Researcher: The target is a phosphoadenosine phosphosulphate reductase domain-containing protein.

Target sequence: MGAILFESIKTASKITDTILVGLSTGKDSIVTYDLCTKYFKNVYPYFMYLVPGLEFQERTLRYYEKLYRNEIIRMPHFELSDFYRYGSFRPADPYVKIVSITEQYDYLRLQTGAHWIACGERIADSIVRRAMIKQSGSIDLKRGRMYPIAEWNKKEILHYIKQNKLYLSPENKKLGFSFRSLEGSELAAIKSLFPADYEKILHFFPLAGAAVKRFEDYG

Starting minibinder: MSELEKEQQRIVRKAFRAIEEALKKGLPKEEVIKIGKKNLKPLKDVDDEESKDVKAQIEVIESALENILLGFNPEAILEVAVFQLQ

The two are predicted to dock like this:
């Protein structure tokens, strides 16, 4: 672990005993959640879905709810409103109001009484994320956000998971994919591994099937 | 560093020290906020284009004051602010 990053979470735990933490069922968010359970008295985990009730995601969420005896708040991902309004993989609906991530954070803060939010972003993930974290620092006083694993690389993440015996779903270990992109390669993997969940996805995003067929044909 | 930026930096440091002193005296958080805002008043019109670093430092101090007002631990808040003012 990086010395600055580890001390940042210790400093943040002196600011407040209560934290919100975002889960995506990926390795970074799981490590961030586990760190928060060790440093904060009250931890409010939340999961932002594009399609509610997908079993491959819910298995992981239920595992951690049992492990920490702590309910994970399910809520629509803020991008869902964009997908509906502008017709991403479904007919557009111009009457859908756009929901911003700020509005979702405000909702979470009101519902829980917590203010500070732990985010699993890492500098190494992308140029955009690197710029964002370097601009705000690992503790963003203005936005009430912190980035406990900002300076971690993938090896450190995986080492932490092994040392702390944290669960990663088979699809995360094998495919490393995220549902949010609705990319053909990710949906094709879901169709193969979790066909019932794939059918749920098509119910909400019926035009996504064309992207999957293109990937399967040209791949 | 320009002479203007040197003076602005001095005012930033003075504001931060005044907040620290107010907290050490055990003043109520509302009074700490007033002291901090008073010391930042000369910097209200800092031009983003000419003094970008000073503008960022003002935002750090303002954010620290907001967190103190919200009831978070002032010593921990100032520890973060000191790091970010560097």
């Amino acid at each position: 672990m990086g010395a600055i990053l580890f001390e940042s979470i210790k400093t943040a735990s002196k600011i407040t005993d209560t934290i919100l933490v975002g889960l995506s069922t990926g390795k970074d968010s799981i490590v961030t959640y586990d760190l928060c359970t060790k440093y904060f008295k009250n931890v409010y985990p939340y999961f932002m879905y594009l399609v509610p009730g997908l079993e491959f995601q819910e298995r992981t969420l239920r595992y951690y709810e049992k492990l920490y005896r702590n309910e994970i708040i399910r809520m629509p991902h803020f991008e869902l409103s964009d997908f509906y309004r502008y017709g991403s993989f479904r007919p557009a609906d111009p009457y859908v109001k756009i929901v911003s991530i700020t509005e979702q954070y405000d909702y979470l803060r009101l519902q829980t009484g917590a203010h500070w939010i732990a985010c699993g972003e890492r500098i190494a993930d992308s140029i955009v994320r690197r710029a964002m974290i370097k601009q705000s620092g690992s503790i963003d006083l203005k936005r009430g956000r912190m980035y406990p694993i900002a300076e971690w690389n993938k090896k450190e993440i995986l080492h932490y998971i092994k040392q702390n015996k944290l669960y990663l779903s088979p699809e995360n270990k094998k495919l490393g994919f995220s549902f949010r992109s609705l990319e053909g390669s990710e949906l094709a993997a879901i169709k193969s591994l979790f066909p019932a969940d794939y059918e749920k996805i098509l119910h909400f995003f019926p035009l996504a099937g064309a992207a999957v067929k293109r990937f399967e044909d040209y791949g | 560093m320009s002479e203007l930026e040197k003076e602005q930096q001095r005012i930033v440091r003075k504001a931060f020290r005044a907040i620290e002193e107010a907290l050490k005296k055990g003043l109520p958080k509302e009074e700490v906020i007033k002291i901090g805002k008073k010391n930042l008043k000369p910097l209200k019109d800092v031009d983003d284009e000419e003094s970008k670093d000073v503008k960022a430092q003002i935002e750090v101090i303002e954010s620290a004051l907001e967190n103190i007002l919200l009831g978070f631990n002032p010593e921990a808040i100032l520890e973060v602010a000191v790091f970010q003012l560097q």

Modeller: The structures are computed rather than measured, so every effect on binding is a prediction.

Researcher: Take the binder's Ala64 to Glu and Glu79 to Met. Ala64 grazes the target's Leu141, and Glu79 its Thr11 and Lys14. How does this variant compare with the start?

Modeller: It is predicted to bind far more weakly, with no reliable placement on the target. A charge beside Leu141 may be unwelcome, or the acid near Lys14 may be missed.

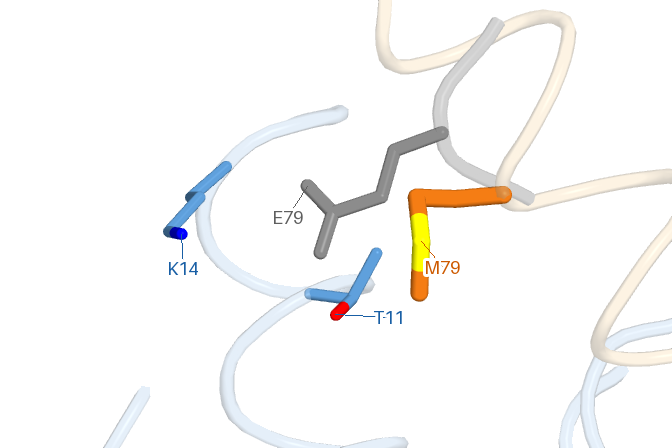
Glu79 to Met near the target's Thr11 and Lys14, overlaid on the earlier pose, with the old side chain gray, the new one orange and target residues blue. These views use one predicted model apiece and draw its polar contacts as dashes; only those that persist from model to model count as bonds in the text.

Researcher: Do Leu23 to Val, Asp47 to Glu, Leu69 to Asp and Leu70 to Arg enhance modelled binding? Only Leu70 reaches the target, brushing its His115.

Modeller: Yes, predicted binding improves, and all four are carried forward. Arg70 rests against His115, while the others still make no lasting contact. Arginine's reach may help, though no substitution is isolated.

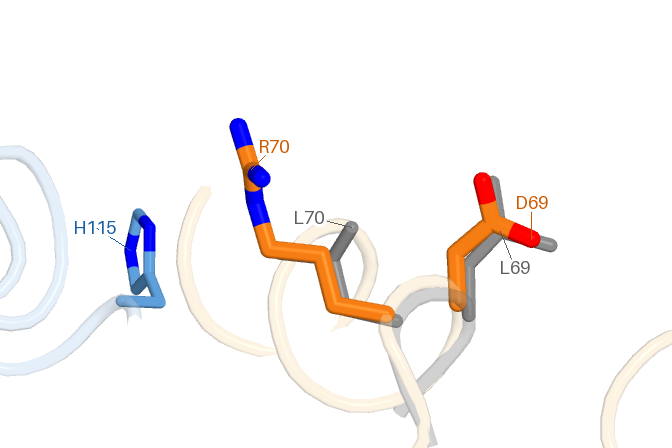
Leu70 to Arg and Leu69 to Asp, with the target's His115.

Researcher: Does Phe72 to Tyr with Ala81 to Met at least match the best design so far? Phe72, in a loop, nestles against the target's Ile15, Thr16, His115 and Trp116; Ala81 skims its Leu141.

Modeller: No, it falls far short in the prediction. Both positions keep their partners. The binder's Glu79 gains a hydrogen bond to the target's Thr11, but its Ile77 loses Ile15. Added bulk may disturb the hydrophobic fit.

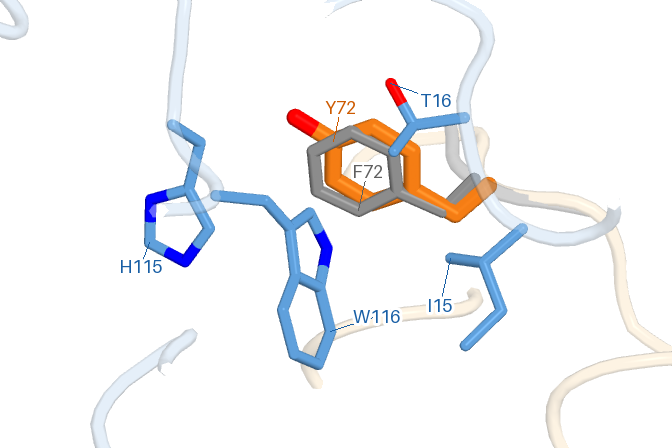
Phe72 to Tyr, with the target's Ile15, Thr16, His115 and Trp116.

Researcher: Are Val60 to Ala, Asn67 to Ser, Phe72 to Met and Ala76 to Ile worth it? On the target, Val60 grazes Leu141, Asn67 hydrogen-bonds to that residue's backbone, Phe72 lies by Trp116, and Ala76 meets Lys14 and Ile15.

Modeller: Probably not; predicted binding falls steeply, and no dependable arrangement emerges. Serine may be too short for the hydrogen bond, methionine lacks the ring, and isoleucine may crowd the target.

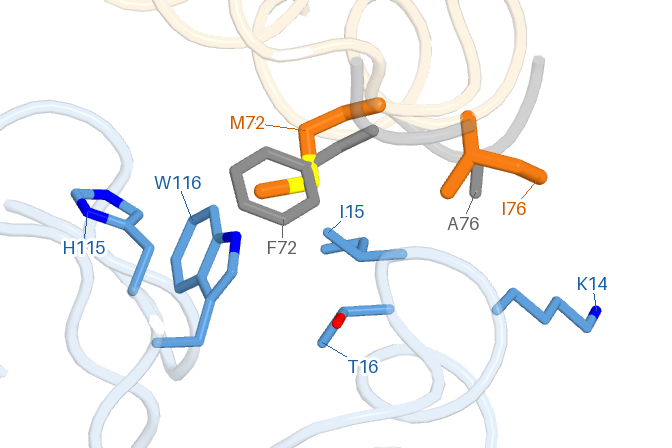
Phe72 to Met and Ala76 to Ile, with the target's Lys14, Ile15, Thr16, His115 and Trp116.

Researcher: Are Leu4 to Asp, Ala64 to Ile, Arg70 to Lys and Val80 to Leu expected to cost affinity? Leu4 has no stable partner. Ala64 brushes the target's Leu141, Arg70 meets His115, and Val80 touches Ile139 and Leu141.

Modeller: Yes, much less affinity is predicted. Ile64 and Lys70 keep the old contacts, and Asp4 makes none. Leu80 keeps Ile139 but trades Leu141 for the target's Thr11 and Ile15, which suggests that a longer side chain sits differently in this hydrophobic patch.

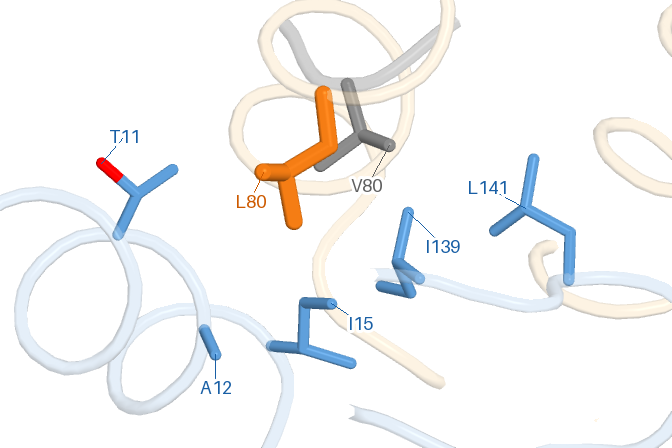
Val80 to Leu, with the target's Thr11, Ile15, Ile139 and Leu141.

Researcher: Is Ala64 to His with Ala76 to Val predicted to be a stronger binder? These alanines lie by the target's Leu141 and its Lys14 and Ile15, respectively.

Modeller: No, it is predicted to be far weaker, and its position on the target is uncertain. One or both sites may have little spare room.

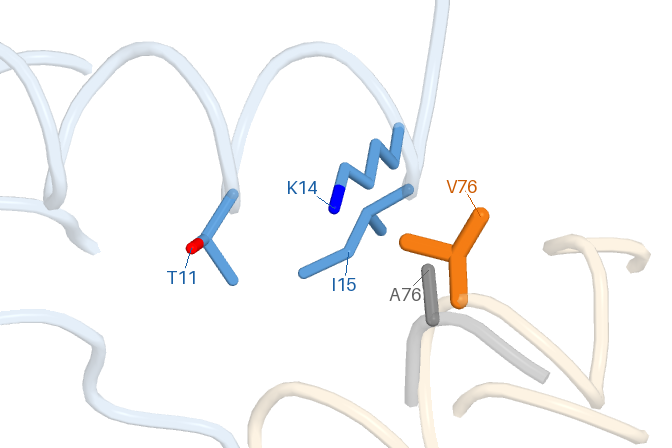
Ala76 to Val, overlaid on the earlier pose, with the target's Thr11, Lys14 and Ile15.

Researcher: How does Arg70 to Lys with Phe72 to Leu compare? Both old residues touch the target's His115, and Phe72 also spans Ile15, Thr16 and Trp116.

Modeller: Predicted binding is weaker. Lys70 still meets His115, but Leu72 keeps only Ile15, so it probably covers too little surface. The binder's Asn67 gains a hydrogen bond to Trp116, while its Gln84 loses one to the backbone of the target's Ser136.

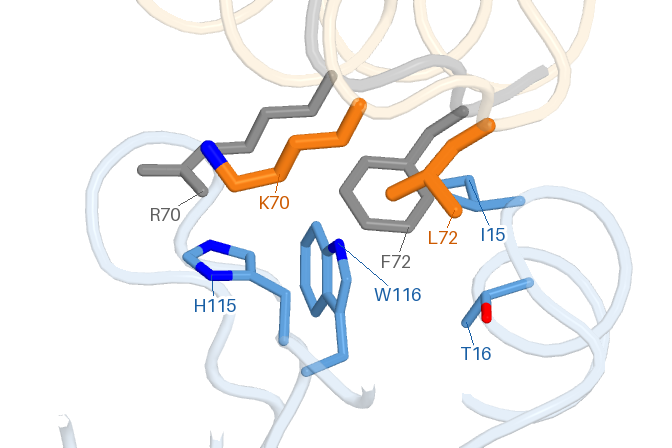
Phe72 to Leu and Arg70 to Lys, with the target's Ile15, Thr16, His115 and Trp116.

Researcher: Do Glu50 to Ala and Phe83 to Gln enhance computed binding? Neither old residue holds a contact with the target.

Modeller: Yes, predicted binding improves, and both join the best design so far. Neither new residue engages the target, so their contacts don't explain the gain.

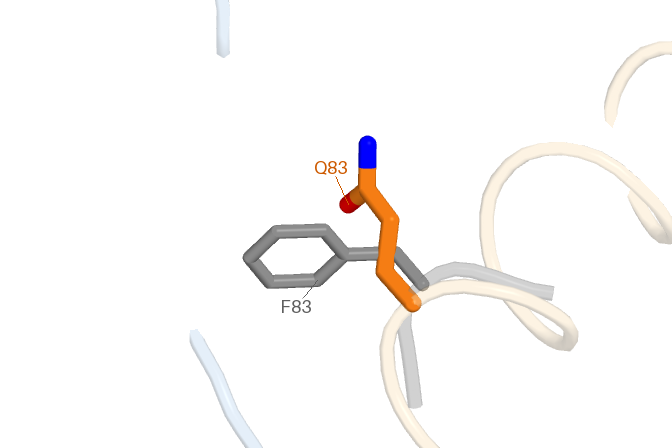
Phe83 to Gln, with no target residue near enough to draw.

Researcher: Does a variant with Phe72 to Tyr, Ile77 to Met, Glu79 to Asp and Val80 to Ala clear that bar? On the target, Phe72 covers the Trp116 patch, Ile77 touches Ile15 and Leu141, Glu79 now forms a salt bridge with Lys14, and Val80 meets Ile139 and Leu141.

Modeller: No, it is predicted to fall well short. Met77 adds Trp116 and Ala80 keeps its partners, but Tyr72 loses Thr16, and Asp79, perhaps too short, loses the salt bridge. The binder's Asn73 also drops its hydrogen bonds to the backbone of the target's Lys14 and Ile15.

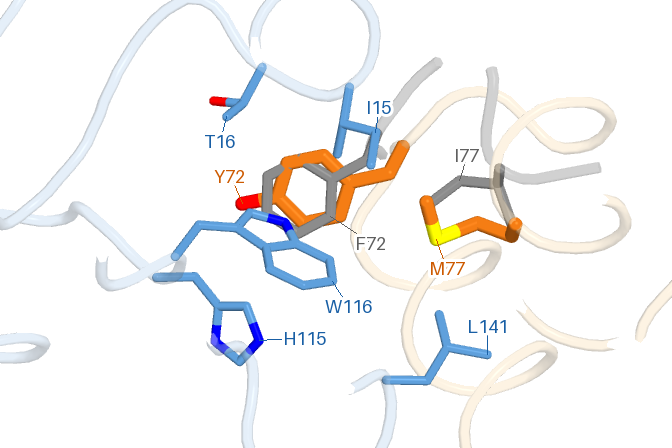
Phe72 to Tyr and Ile77 to Met, with the target's Ile15, Thr16, His115, Trp116 and Leu141.

Researcher: What about Glu59 to Asn, Arg70 to His, Asn73 to His and Ala76 to Gln? Glu59 forms a salt bridge with the target's Lys142, Arg70 meets His115, and Asn73 and Ala76 engage Lys14 and Ile15. Worth it?

Modeller: Probably not; a large drop is predicted. Gln76 keeps its neighbours, but His70 leaves His115, His73 loses the backbone hydrogen bonds, and the salt bridges from binder positions 59 and 79 both vanish. Those polar losses could add up.

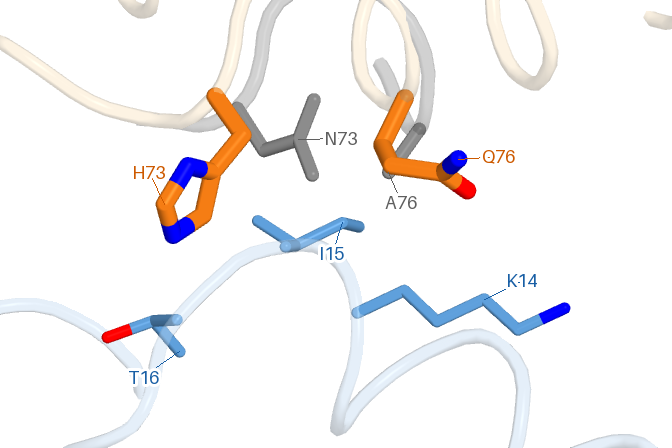
Asn73 to His and Ala76 to Gln, with the target's Lys14, Ile15 and Thr16.

Researcher: Do Glu59 to His, Phe72 to Tyr, Ile77 to Leu and Gln84 to Ala reduce the predicted affinity? On the target, Glu59 pairs with Lys142, Phe72 covers the Trp116 patch, Ile77 bridges Ile15 and Leu141, and Gln84 hydrogen-bonds to the Ser136 and Ile139 backbone.

Modeller: Yes, predicted affinity is lower. Tyr72 adds a hydrogen bond to the target's His115 backbone, and the binder's Asn67 adds one to Trp116. That apparently fails to offset His59 and Ala84 losing contact and Leu77 losing Leu141.

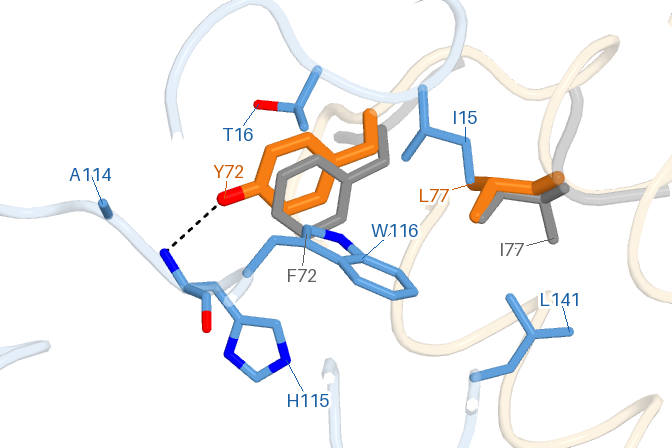
Phe72 to Tyr and Ile77 to Leu, with the target's Ile15, Thr16, His115, Trp116 and Leu141.

Researcher: Are Ala64 to Gly, Arg70 to Asp, Ile77 to Val and Val80 to Gly expected to make a stronger binder? Ala64 now has no regular partner. Arg70 meets the target's His115, while Ile77 and Val80 together cover Ile15, Ile139 and Leu141.

Modeller: No, it is predicted to be much weaker, with no trustworthy docking. Smaller side chains probably strip away hydrophobic contact, and glycines may loosen the helices.

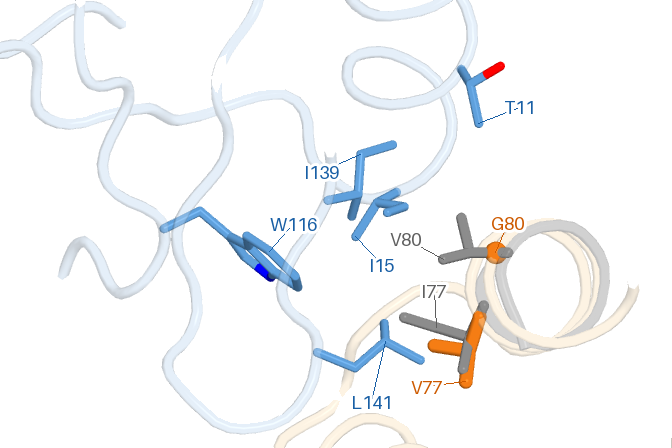
Val80 to Gly and Ile77 to Val, overlaid on the earlier pose, with the target's Ile15, Ile139 and Leu141.

Researcher: How does a variant with Ala64 to Leu, Phe72 to Tyr, Ala76 to Val and Glu79 to Asn compare? Ala64 is off the interface, Phe72 covers the target's Trp116 patch, Ala76 meets Lys14 and Ile15, and Glu79 pairs with Lys14.

Modeller: Predicted binding is far weaker. Tyr72 and Val76 keep their partners, and the binder's Arg70 gains a hydrogen bond to His115. However, neutral Asn79 loses the salt bridge and the binder's Asn73 lets go of Lys14 and Ile15, possibly displaced by bulkier neighbours.

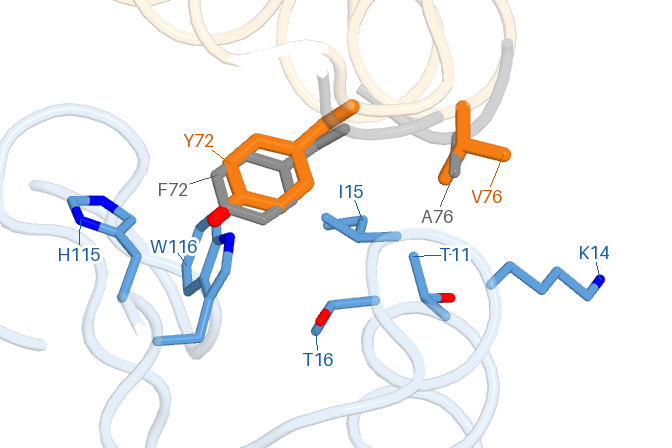
Phe72 to Tyr and Ala76 to Val, with the target's Lys14, Ile15, Thr16, His115 and Trp116.

Researcher: Do Glu59 to Tyr, Ser63 to Ile, Ala76 to Leu and Ile77 to Phe enhance modelled binding? Glu59 and Ser63 meet the target's Lys142, Ala76 and Ile77 its Ile15, and Ser63 and Ile77 its Leu141.

Modeller: No, predicted binding drops sharply, and the complex has no well-defined geometry. The extra bulk may not fit, and tyrosine cannot replace the salt bridge.

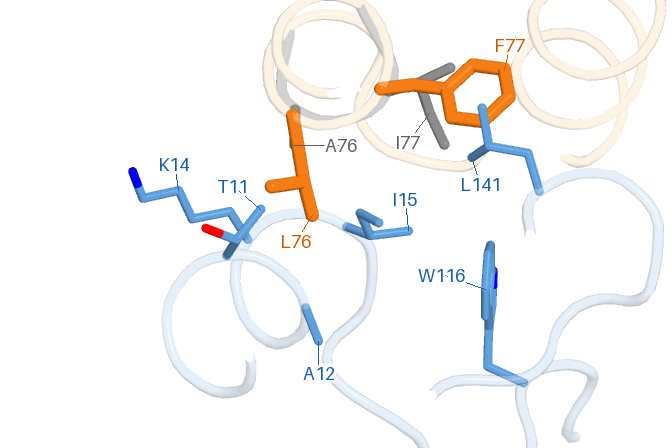
Ile77 to Phe and Ala76 to Leu, overlaid on the earlier pose, with the target's Lys14, Ile15, Trp116 and Leu141.

Researcher: Do Ala64 to Gln, Asn67 to Glu, Phe72 to Tyr and Ala81 to Leu match the best design so far? Ala64 lacks a partner, Asn67 bonds to the target's Leu141 backbone, Phe72 covers its Trp116 patch, and Ala81 grazes Leu141.

Modeller: No, the variant is predicted to fall far short and cannot be placed with confidence. Glutamate lacks asparagine's hydrogen-bond donor, which may contribute.

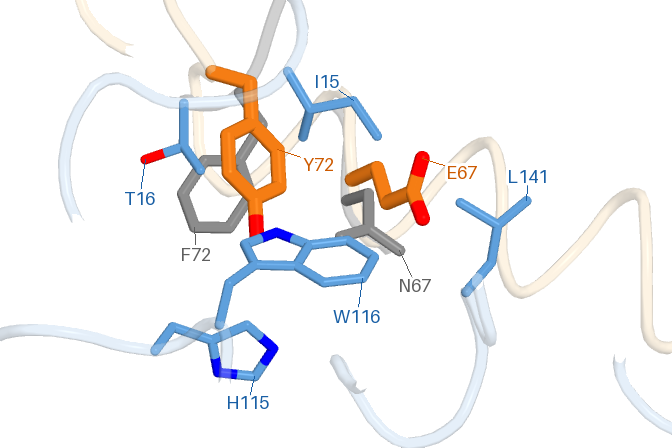
Phe72 to Tyr and Asn67 to Glu, overlaid on the earlier pose, with the target's Ile15, His115, Trp116 and Leu141.

Researcher: Is Phe72 to Leu with Ala76 to Phe worth it? Both old residues touch the target's Ile15; Phe72 also meets Thr16, His115 and Trp116, and Ala76 meets Lys14.

Modeller: Probably not; a large loss is predicted, without a credible bound arrangement. The earlier Leu72 variant suffers less, suggesting that a ring at 76 adds crowding, though other positions differ too.

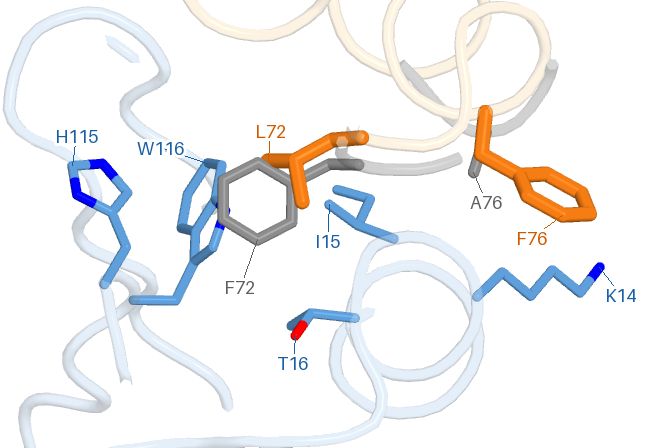
Phe72 to Leu and Ala76 to Phe, with the target's Lys14, Ile15, Thr16, His115 and Trp116.

Researcher: Which design is best overall, and what does this target want?

Modeller: It carries Leu23 to Val, Asp47 to Glu, Glu50 to Ala, Leu69 to Asp, Leu70 to Arg and Phe83 to Gln. It is predicted to bind far better than the start, through a confidently modelled interface.

Final sequence: MSELEKEQQRIVRKAFRAIEEAVKKGLPKEEVIKIGKKNLKPLKDVEDEASKDVKAQIEVIESALENIDRGFNPEAILEVAVQQLQ

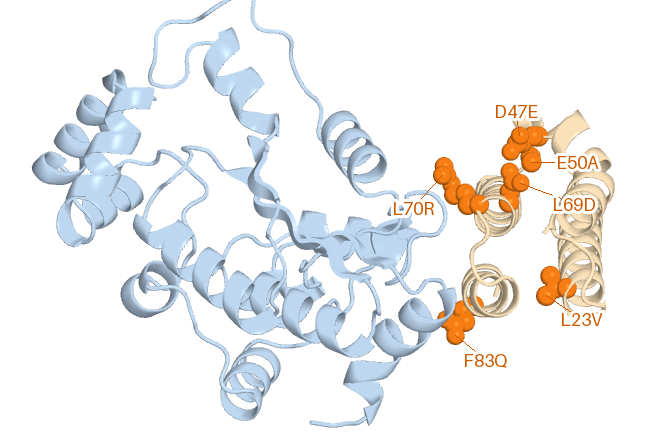
The final complex, with the target pale blue, the binder pale orange and side chains that differ from the start as orange spheres.

Modeller: The predictions favor a closely fitted hydrophobic centre. The binder's Phe72 lays an aromatic ring against the target's Ile15, Thr16, His115 and Trp116, while its mid-sized Ile77 and Val80 cover Ile15, Ile139 and Leu141. Small binder residues sit alongside: Ala76 by the target's Lys14 and Ile15, and Ser63 by its Leu141 and Lys142.

Around that centre, they favor the binder's Asn67, Asn73 and Gln84 for hydrogen bonds to the target's backbone, Glu59 and Glu79 for salt bridges to its Lys142 and Lys14, and the long Arg70 against its His115.

They disfavor enlarging the binder's Ala76, replacing Ala64 or Phe72, resizing Ile77 or Val80, and giving up those polar contacts. Because substitutions always come in groups, each preference is an inference, and both predicted gains come from variants that leave the centre intact.